# Side-chain swaps in a nanobody against a bacterial VOC domain-containing protein

The starting design is a 120-residue nanobody that rests against a bacterial VOC domain-containing protein, with its framework along one target strand and its CDR3 loop across neighboring strands and loops. All structures here are modeled, and every effect on binding is a prediction rather than a measurement.

Target sequence: MPVNPILHVEIPASDLDRAITFYQRWLQVAVDEPVVLHDCRMAYLPFSDEAAGASIALVLGADYRPSEQGARVYIGVDDLDASLERALQAGAELCFGPADAGDWRVAEIRDSEGNRIALQARAAL

Starting nanobody: QVQLQESGGGLVQPGGSLRLSCAASGFTISKYTMNWVRQAPEKGLEWVSAINPDGDKTYYKDSVKGRFTVSRDNAKNTLYLQMNSLKPEDAAQYYCAKGRRDFVGFFKYRGQGTQVTVSS

The two are predicted to dock like this:
């Protein structure tokens, strides 16, 4: 059986409470209560074992430094423009788009912590 | 519907022992990593121990390693924590938490907890 290899993503935070507030407002989710694990504080976004995709945690720790560089995480959203508007209202900075890319509509933001994060939705028509 | 019920807490002197139990219903623990987490009055939630679905790999935070032993009885749908050589810093509300299938983490599903008090 084919297996997609990404199981989990960790998004660095400099201020975990700020990051939680931002992602809850942007994605309209309840982020789980932070837990100390391996000298890091981790706060999980909702996850279901029955759904496809990786889990995501916001992480405050010594080796977790927000950056605009490195791997680009694409967060799937239902409506690109509406989701982007919520991200900007929650304090994100627009870095790219919105733009069409084949069957997809994409944008990139800088989140509350300084990470560069991409949004992707199916394009209309 | 996931339900977890912790028991076995109480008052103990330093150096003493307690055995915590966690009865699960609404899901089969044999499919999941199970965790113990705790919360002291002045602190946030802290991970303590985990055990994989089959029970053959156990994990502990450093400060409890060698003193605490996590175990599971999948037939009884129950998780255990044997706590030996208890110290005042172990005093906390202890929760069991349903984890992900193969990862430590994700502690949203927890019970009401059981209080462990270490006298001073």
């Amino acid at each position: 059986m084919p297996v997609n290899p990404i199981l989990h993503v960790e998004i660095p935070a400099s201020d975990l409470d700020r990051a939680i507030t931002f992602y809850q407002r942007w994605l309209q989710v309840a982020v789980d209560e932070p837990v100390v694990l391996h000298d890091c504080r981790m706060a999980y976004l909702p996850f279901s074992d029955e759904a496809a995709g990786a889990s995501i945690a916001l992480v405050l720790g010594a080796d977790y430094r927000p950056s605009e560089q490195g791997a680009r995480v694409y967060i799937g959203v239902d409506d690109l423009d509406a989701s982007l508007e919520r991200a900007l209202q929650a304090g994100a900075e627009l870095c790219f788009g919105p733009a069409d890319a084949g069957d997809w509509r994409v944008a990139e933001i800088r989140d509350s912590e300084g990470n560069r994060i991409a949004l992707q939705a199916r394009a209309a028509l | 519907q996931v339900q977890l019920q912790e028991s076995g807490g109480g008052l103990v002197q330093p150096g003493g022992s307690l055995r915590l139990s966690c009865a699960a219903s609404g899901f089969t623990i044999s499919k999941y990593t199970m965790n113990w987490v705790r919360q002291a009055p002045e602190k946030g939630l802290e991970w303590v121990s985990a055990i994989n679905p089959d029970g053959d790999k156990t994990y502990y935070k450093d400060s409890v390693k060698g003193r605490f032993t996590v175990s599971r009885d999948n037939a009884k749908n129950t998780l255990y924590l044997q706590m030996n050589s208890l110290k005042p810093e172990d005093a906390a509300q202890y929760y069991c938490a349903k984890g992900r299938r193969d990862f430590v983490g994700f502690f949203k599903y927890r019970g009401q907890g059981t209080q462990v008090t270490v006298s001073s």

Numbering is sequential along each chain and follows no antibody scheme. Framework residues Leu45 and Trp47 form backbone hydrogen bonds with target Val36. In CDR3, Phe103, Val104, Phe106 and Phe107 cover target His8, Leu37, Tyr44, Phe47 and Val35, while Arg100 hydrogen-bonds to target Ser55 and the Leu7 backbone. The binder's Lys98, Lys108 and Arg110 meet the target's acidic Asp49, Asp32 and Glu33, respectively. Each variant is made from, and compared with, the best design so far, called the working design.

## K108R

Binder Lys108 lies against target Asp32 and hydrogen-bonds to it through the backbone. The swap to arginine is predicted to be damaging. No reliable pose emerges, but since both residues are positive, charge alone seems not to govern this position.

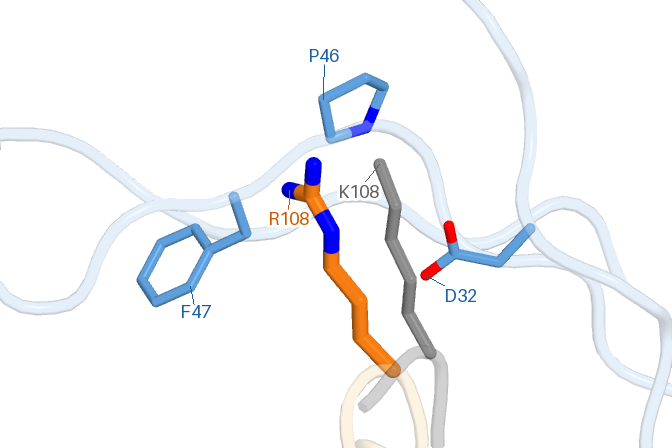
K108R beside target Asp32, Pro46 and Phe47, with the old side chain gray, the new one orange and target residues blue. Only one of the repeated predictions is pictured each time, with dashes for its possible hydrogen bonds; the text follows the consensus of the predictions, so the two can differ.

## Y32S, F106E and F107L

Tyr32 in CDR1 grazes target Asp49, binder Phe106 rests on target Tyr44 and Phe47, and binder Phe107 covers target Val35. The calculation strongly disfavors swapping all three and cannot place the variant confidently. A carboxylate facing an aromatic patch is a plausible cost, though it is not isolated.

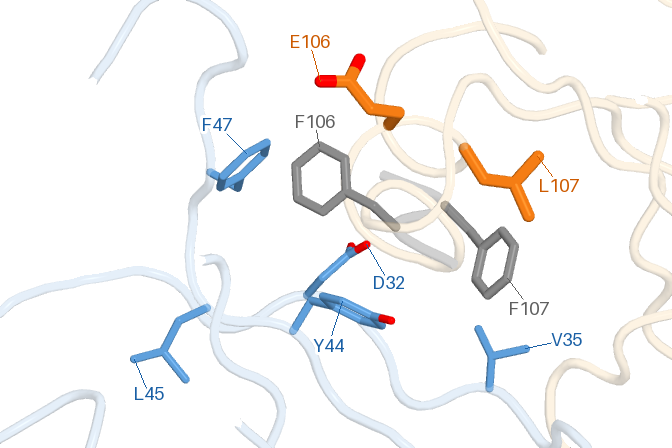
F106E and F107L, overlaid on the earlier pose, near target Val35, Tyr44 and Phe47.

## F103Y, V104P and K108Y

These CDR3 swaps replace residues touching target His8, Leu37 and Asp32, respectively. Together they are predicted to be deleterious, and the starting design stands. The binding geometry is uncertain; proline may restrict the loop, or tyrosine may fit poorly beside target Asp32.

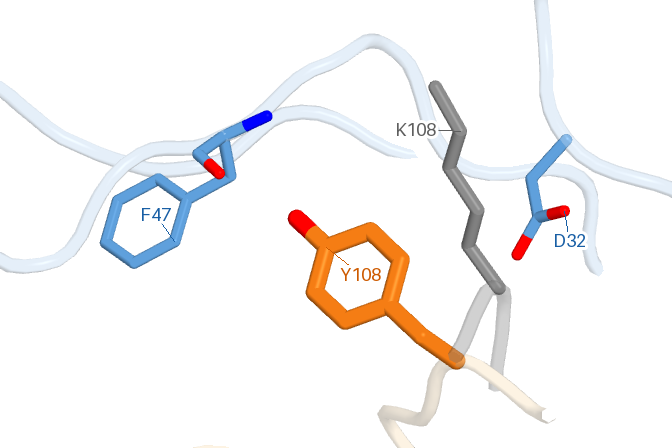
K108Y, overlaid on the earlier pose, with target Asp32 and Phe47.

## K57S and F106Y

Lys57 in CDR2 has no persistent target contact, whereas binder Phe106 sits on target Tyr44 and Phe47. The pair of swaps is predicted to be advantageous and enters the working design.

Binder Tyr106 keeps the aromatic packing and adds a hydrogen bond to the backbone of target Phe47. Nearby, binder Arg100 gains packing and a hydrogen bond with target Tyr44, and binder Arg101 settles against target Asp49. Ser57 stays out of contact, so the added hydroxyl is the more obvious explanation, but neither swap is tested alone.

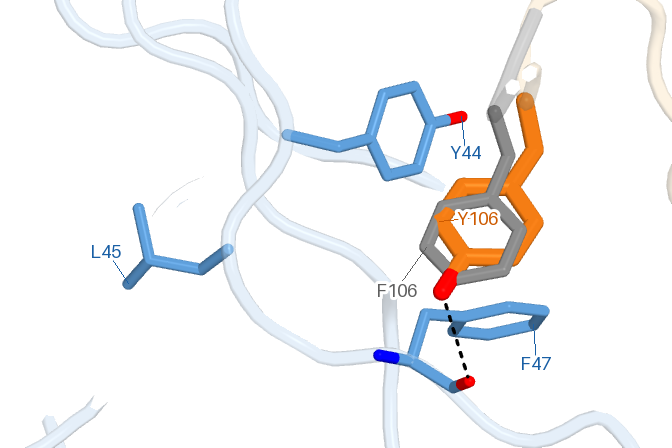
F106Y with target Tyr44, Leu45 and Phe47.

## R101K, F103Y and Y106F

Binder Arg101 contacts target Asp49 and forms a salt bridge with Glu50. Binder Phe103 touches target His8, and binder Tyr106 holds the aromatic patch. This conservative set is predicted to be neutral and is not carried forward.

Both rings keep their packing, but Lys101 lacks the salt bridge and Phe106 the hydrogen bond. New contacts, including binder Phe107 on target Tyr44 and a salt bridge from binder Arg110 to target Asp32, may compensate.

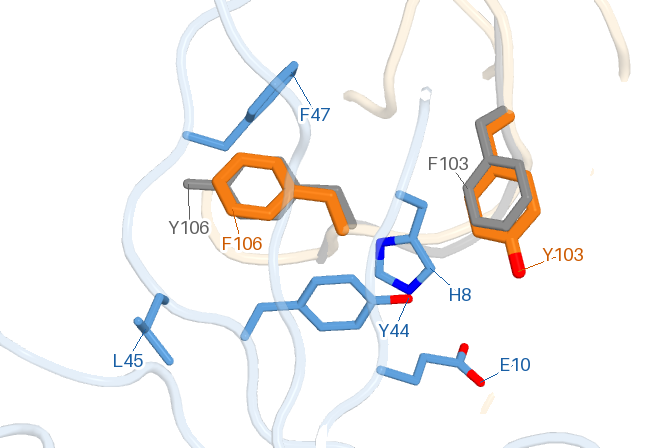
Y106F and F103Y with target His8, Tyr44 and Phe47.

## D102Y

Asp102 in CDR3 only brushes target Leu7. Tyrosine here is disfavored by the calculation. The ring finds no steady partner, while binder Arg101 loses its packing on target Asp49 and its bridge to Glu50, and binder Phe103 leaves target His8. The added bulk probably unsettles its neighbors.

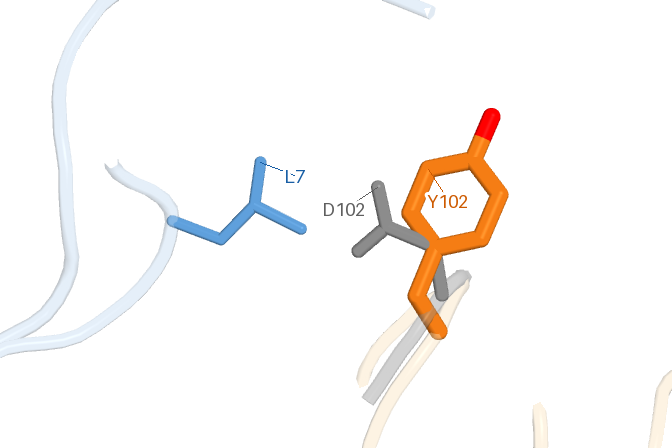
D102Y beside target Leu7.

## F103L, V104P and K108I

In the working design, Phe103 touches target His8, Val104 has no stable contact, and Lys108 lies against target Asp32. The three swaps are predicted to be severely damaging. No dependable pose explains why, although both variants containing Pro104 fare poorly, consistent with a strained loop.

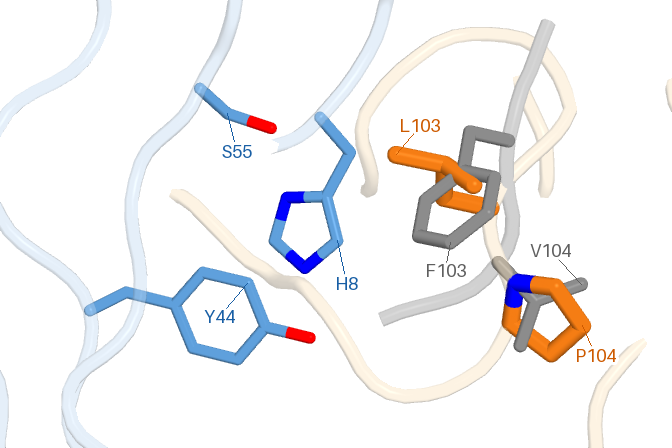
F103L and V104P with target His8, Tyr44 and Ser55.

## K108A

This swap trims binder Lys108, which rests on target Asp32, to a methyl group. The calculation favors it, and it joins the working design.

Ala108 still touches target Asp32. Binder Gln39 gains a hydrogen bond to target Glu33, and binder Tyr106 and Phe107 reach target Pro46 and Tyr44, respectively. In exchange, binder Arg100 leaves target Tyr44, and Arg101 loosens from target Asp49. The smaller side chain may let the loop seat differently.

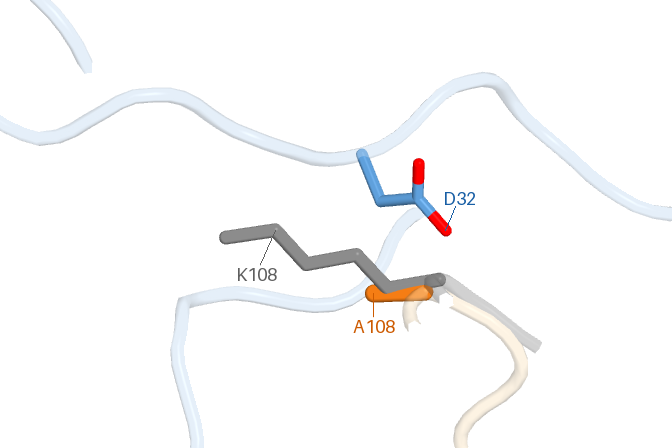
K108A beside target Asp32.

## I29F, K31E and A108K

Ile29 and Lys31 in CDR1 make no lasting target contact, while binder Ala108 touches target Asp32. The combination is predicted to be tolerated without gain, so the working design keeps alanine. Lys108 recovers its backbone hydrogen bond, and binder Arg110 bridges to target Glu33, but the contacts of binder Gln39 with target Glu33 and binder Tyr106 with target Pro46 disappear. These changes may roughly cancel.

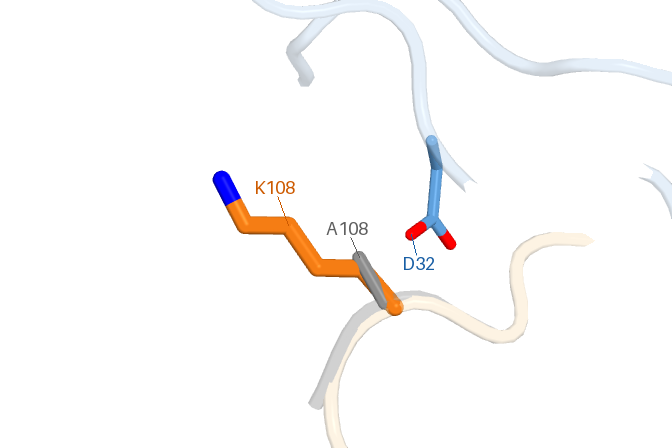
A108K beside target Asp32.

## Y106F and F107W

Binder Tyr106 covers target Tyr44, Pro46 and Phe47, and binder Phe107 nestles among target Val35, Leu37 and Tyr44. Changing both is predicted to be highly deleterious, and the pose becomes unreliable. Because Y106F appeared in a neutral variant, crowding by the larger tryptophan is the likelier cause.

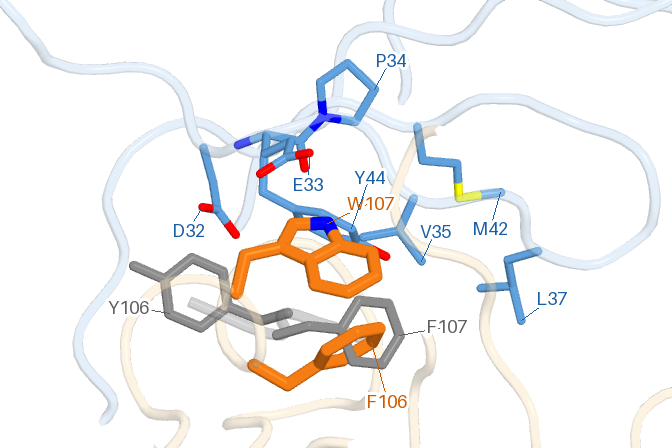
Y106F and F107W, overlaid on the earlier pose, near target Val35, Leu37 and Tyr44.

## F103I, Y106F and A108P

These swaps alter the binder's contacts with target His8, the patch around Phe47, and Asp32, respectively. They are strongly disfavored by the calculation, which yields no trustworthy placement. Losing the ring at 103 or constraining the backbone at 108 could each contribute.

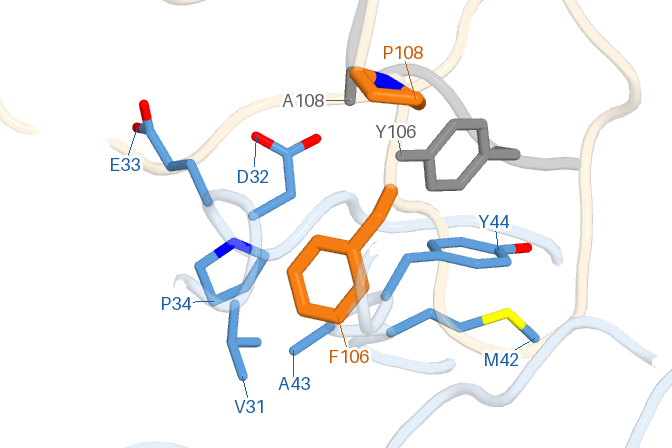
Y106F and A108P, overlaid on the earlier pose, near target Asp32, Pro34 and Tyr44.

## F107V

Binder Phe107 spans target Val35, Leu37 and Tyr44. Valine in its place is predicted to be very damaging. It only skims target Asp32 and Val35, and binder Tyr106 loses target Pro46. In this background, valine appears too short to fill the hydrophobic site.

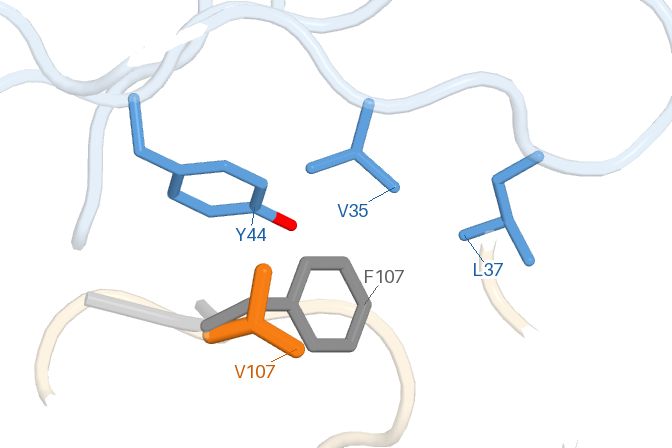
F107V with target Val35, Leu37 and Tyr44.

## Y109W

Tyr109, at the end of CDR3, makes glancing contact with target Phe47. The calculation strongly disfavors tryptophan here. Trp109 has no steady target contact, and binder Arg110 gains a salt bridge to target Glu33. These contacts do not explain so large a penalty.

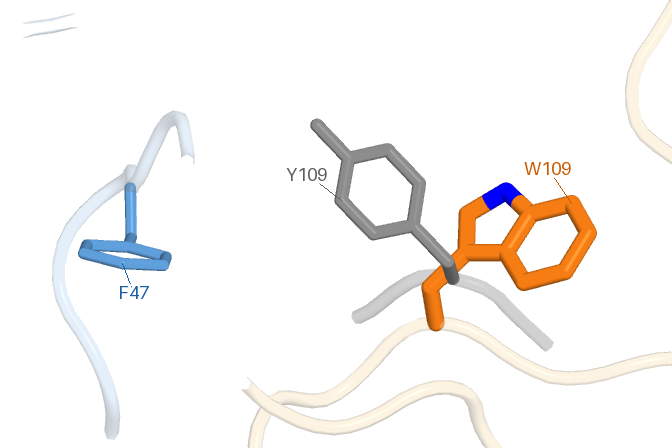
Y109W beside target Phe47.

## Y32S, F107R and Y109W

Binder Tyr32 and Tyr109 lightly touch target Asp49 and Phe47, respectively, while binder Phe107 fills the hydrophobic site. The variant is predicted to be severely deleterious and has no well-defined pose. Y109W could suffice to explain this, and arginine among nonpolar side chains may add to the cost.

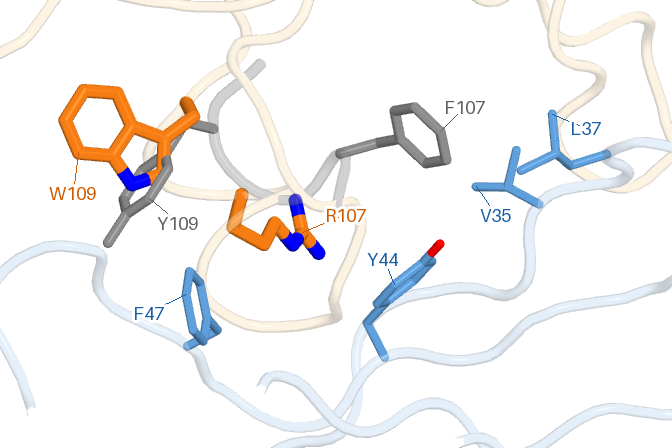
F107R and Y109W, overlaid on the earlier pose, with target Val35, Leu37, Tyr44 and Phe47.

## R101E, G105D and Y106F

Binder Arg101 now grazes target Asp49, binder Gly105 brushes target Tyr44, and binder Tyr106 hydrogen-bonds to the backbone of target Phe47. This set is heavily disfavored by the calculation, leaving the working design unchanged. The pose is unresolved, but two added carboxylates could be repelled by the target's acidic loops, and losing glycine may hinder the CDR3 turn.

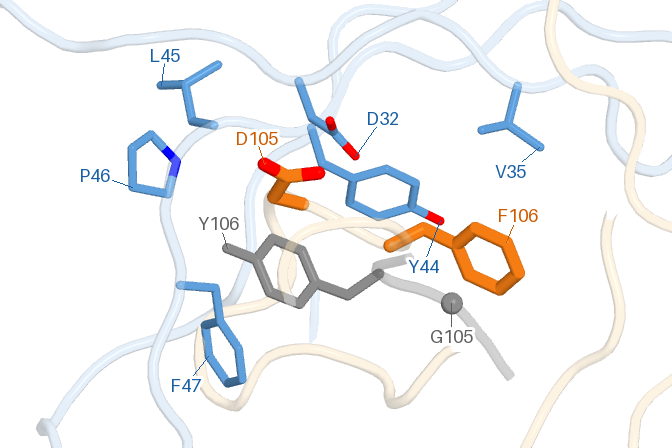
Y106F and G105D, overlaid on the earlier pose, near target Asp32, Tyr44 and Phe47.

## T33I, F107V and A108K

Thr33 in CDR1 has no persistent target contact, binder Phe107 covers target Val35, Leu37 and Tyr44, and binder Ala108 meets target Asp32. The combination is predicted to be highly beneficial and becomes the working design.

Val107 rests on target Val35, and Lys108 forms a salt bridge with target Asp32. Binder Arg100 regains its hydrogen bond to target Tyr44, and binder Arg101 packs and hydrogen-bonds with target Asp49. Binder Gln39, Lys98 and Arg100 lose their links to target Glu33, Asp49 and Leu7, respectively.

F107V alone is strongly disfavored, and A108K appeared in a neutral set, so the swaps seem to depend on one another. Ile33 makes no steady target contact and might support CDR3 from within the nanobody, but its role is not isolated.

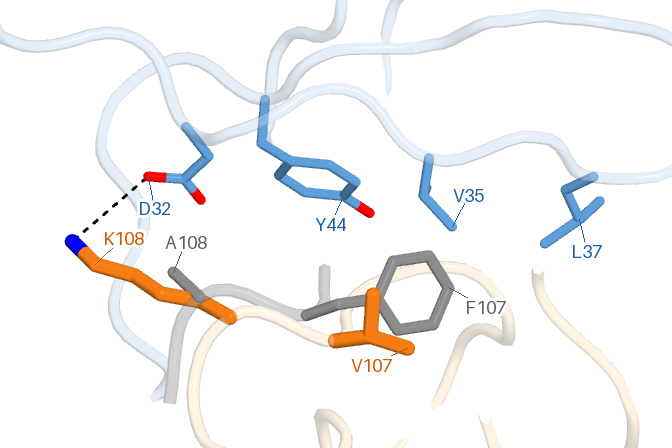
F107V and A108K with target Asp32, Val35, Leu37 and Tyr44.

## R101H, V107I and K108N

Binder Arg101 and Lys108 form salt bridges with target Glu50 and Asp32, while binder Val107 touches target Val35. Replacing all three is predicted to be very damaging, and the variant is set aside. Ile107 keeps its contact, but His101 disengages and Asn108 hydrogen-bonds to target Asp49 instead. Losing both salt bridges probably outweighs the one restored between binder Lys98 and target Asp49.

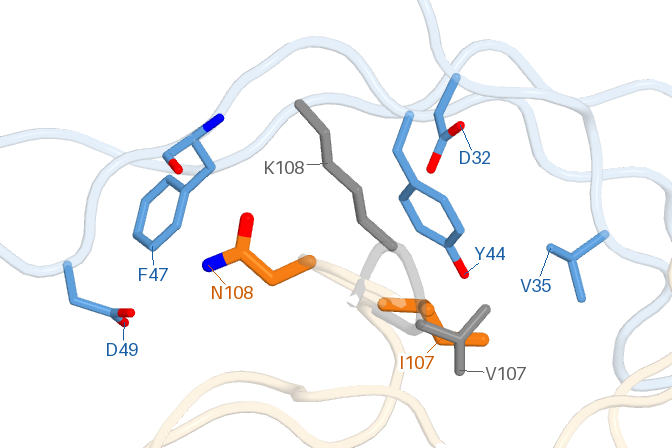
V107I and K108N with target Asp32, Val35 and Asp49.

## The design carrying T33I, K57S, F106Y and F107V

The best design overall differs from the start by these four swaps, with position 108 back at lysine. The calculation favors it far above the starting design and models its interface confidently.

Final nanobody: QVQLQESGGGLVQPGGSLRLSCAASGFTISKYIMNWVRQAPEKGLEWVSAINPDGDSTYYKDSVKGRFTVSRDNAKNTLYLQMNSLKPEDAAQYYCAKGRRDFVGYVKYRGQGTQVTVSS

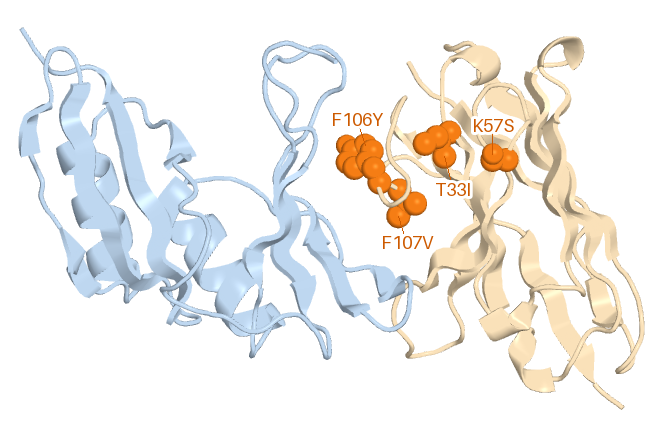
The whole final complex, with the target pale blue, the binder pale orange and side chains that differ from the start as orange spheres.

Against this target, the predictions favor a binder that combines backbone pairing, hydrophobic packing and positive charge. Framework Leu45 and Trp47 pair with the backbone of target Val36. Aromatic rings suit binder position 103, on target His8, and position 106, on target Tyr44 and Phe47, where the best design has tyrosine. Position 107 needs a hydrophobic side chain on target Val35, with valine favored only alongside binder Ile33 and Lys108.

Around this core, binder Arg100 hydrogen-bonds to target Tyr44 and Ser55, while binder Arg101, Lys108 and Arg110 pair with target Glu50, Asp32 and Glu33. Fit appears to matter as well as charge, since alanine can serve at 108 whereas arginine is disfavored. The predictions also argue against tyrosine at 102 and tryptophan at 109. Less certainly, because the evidence comes from combined swaps, they discourage proline at 104 or 108, acidic residues at 101, 105 or 106, and tryptophan or arginine at 107.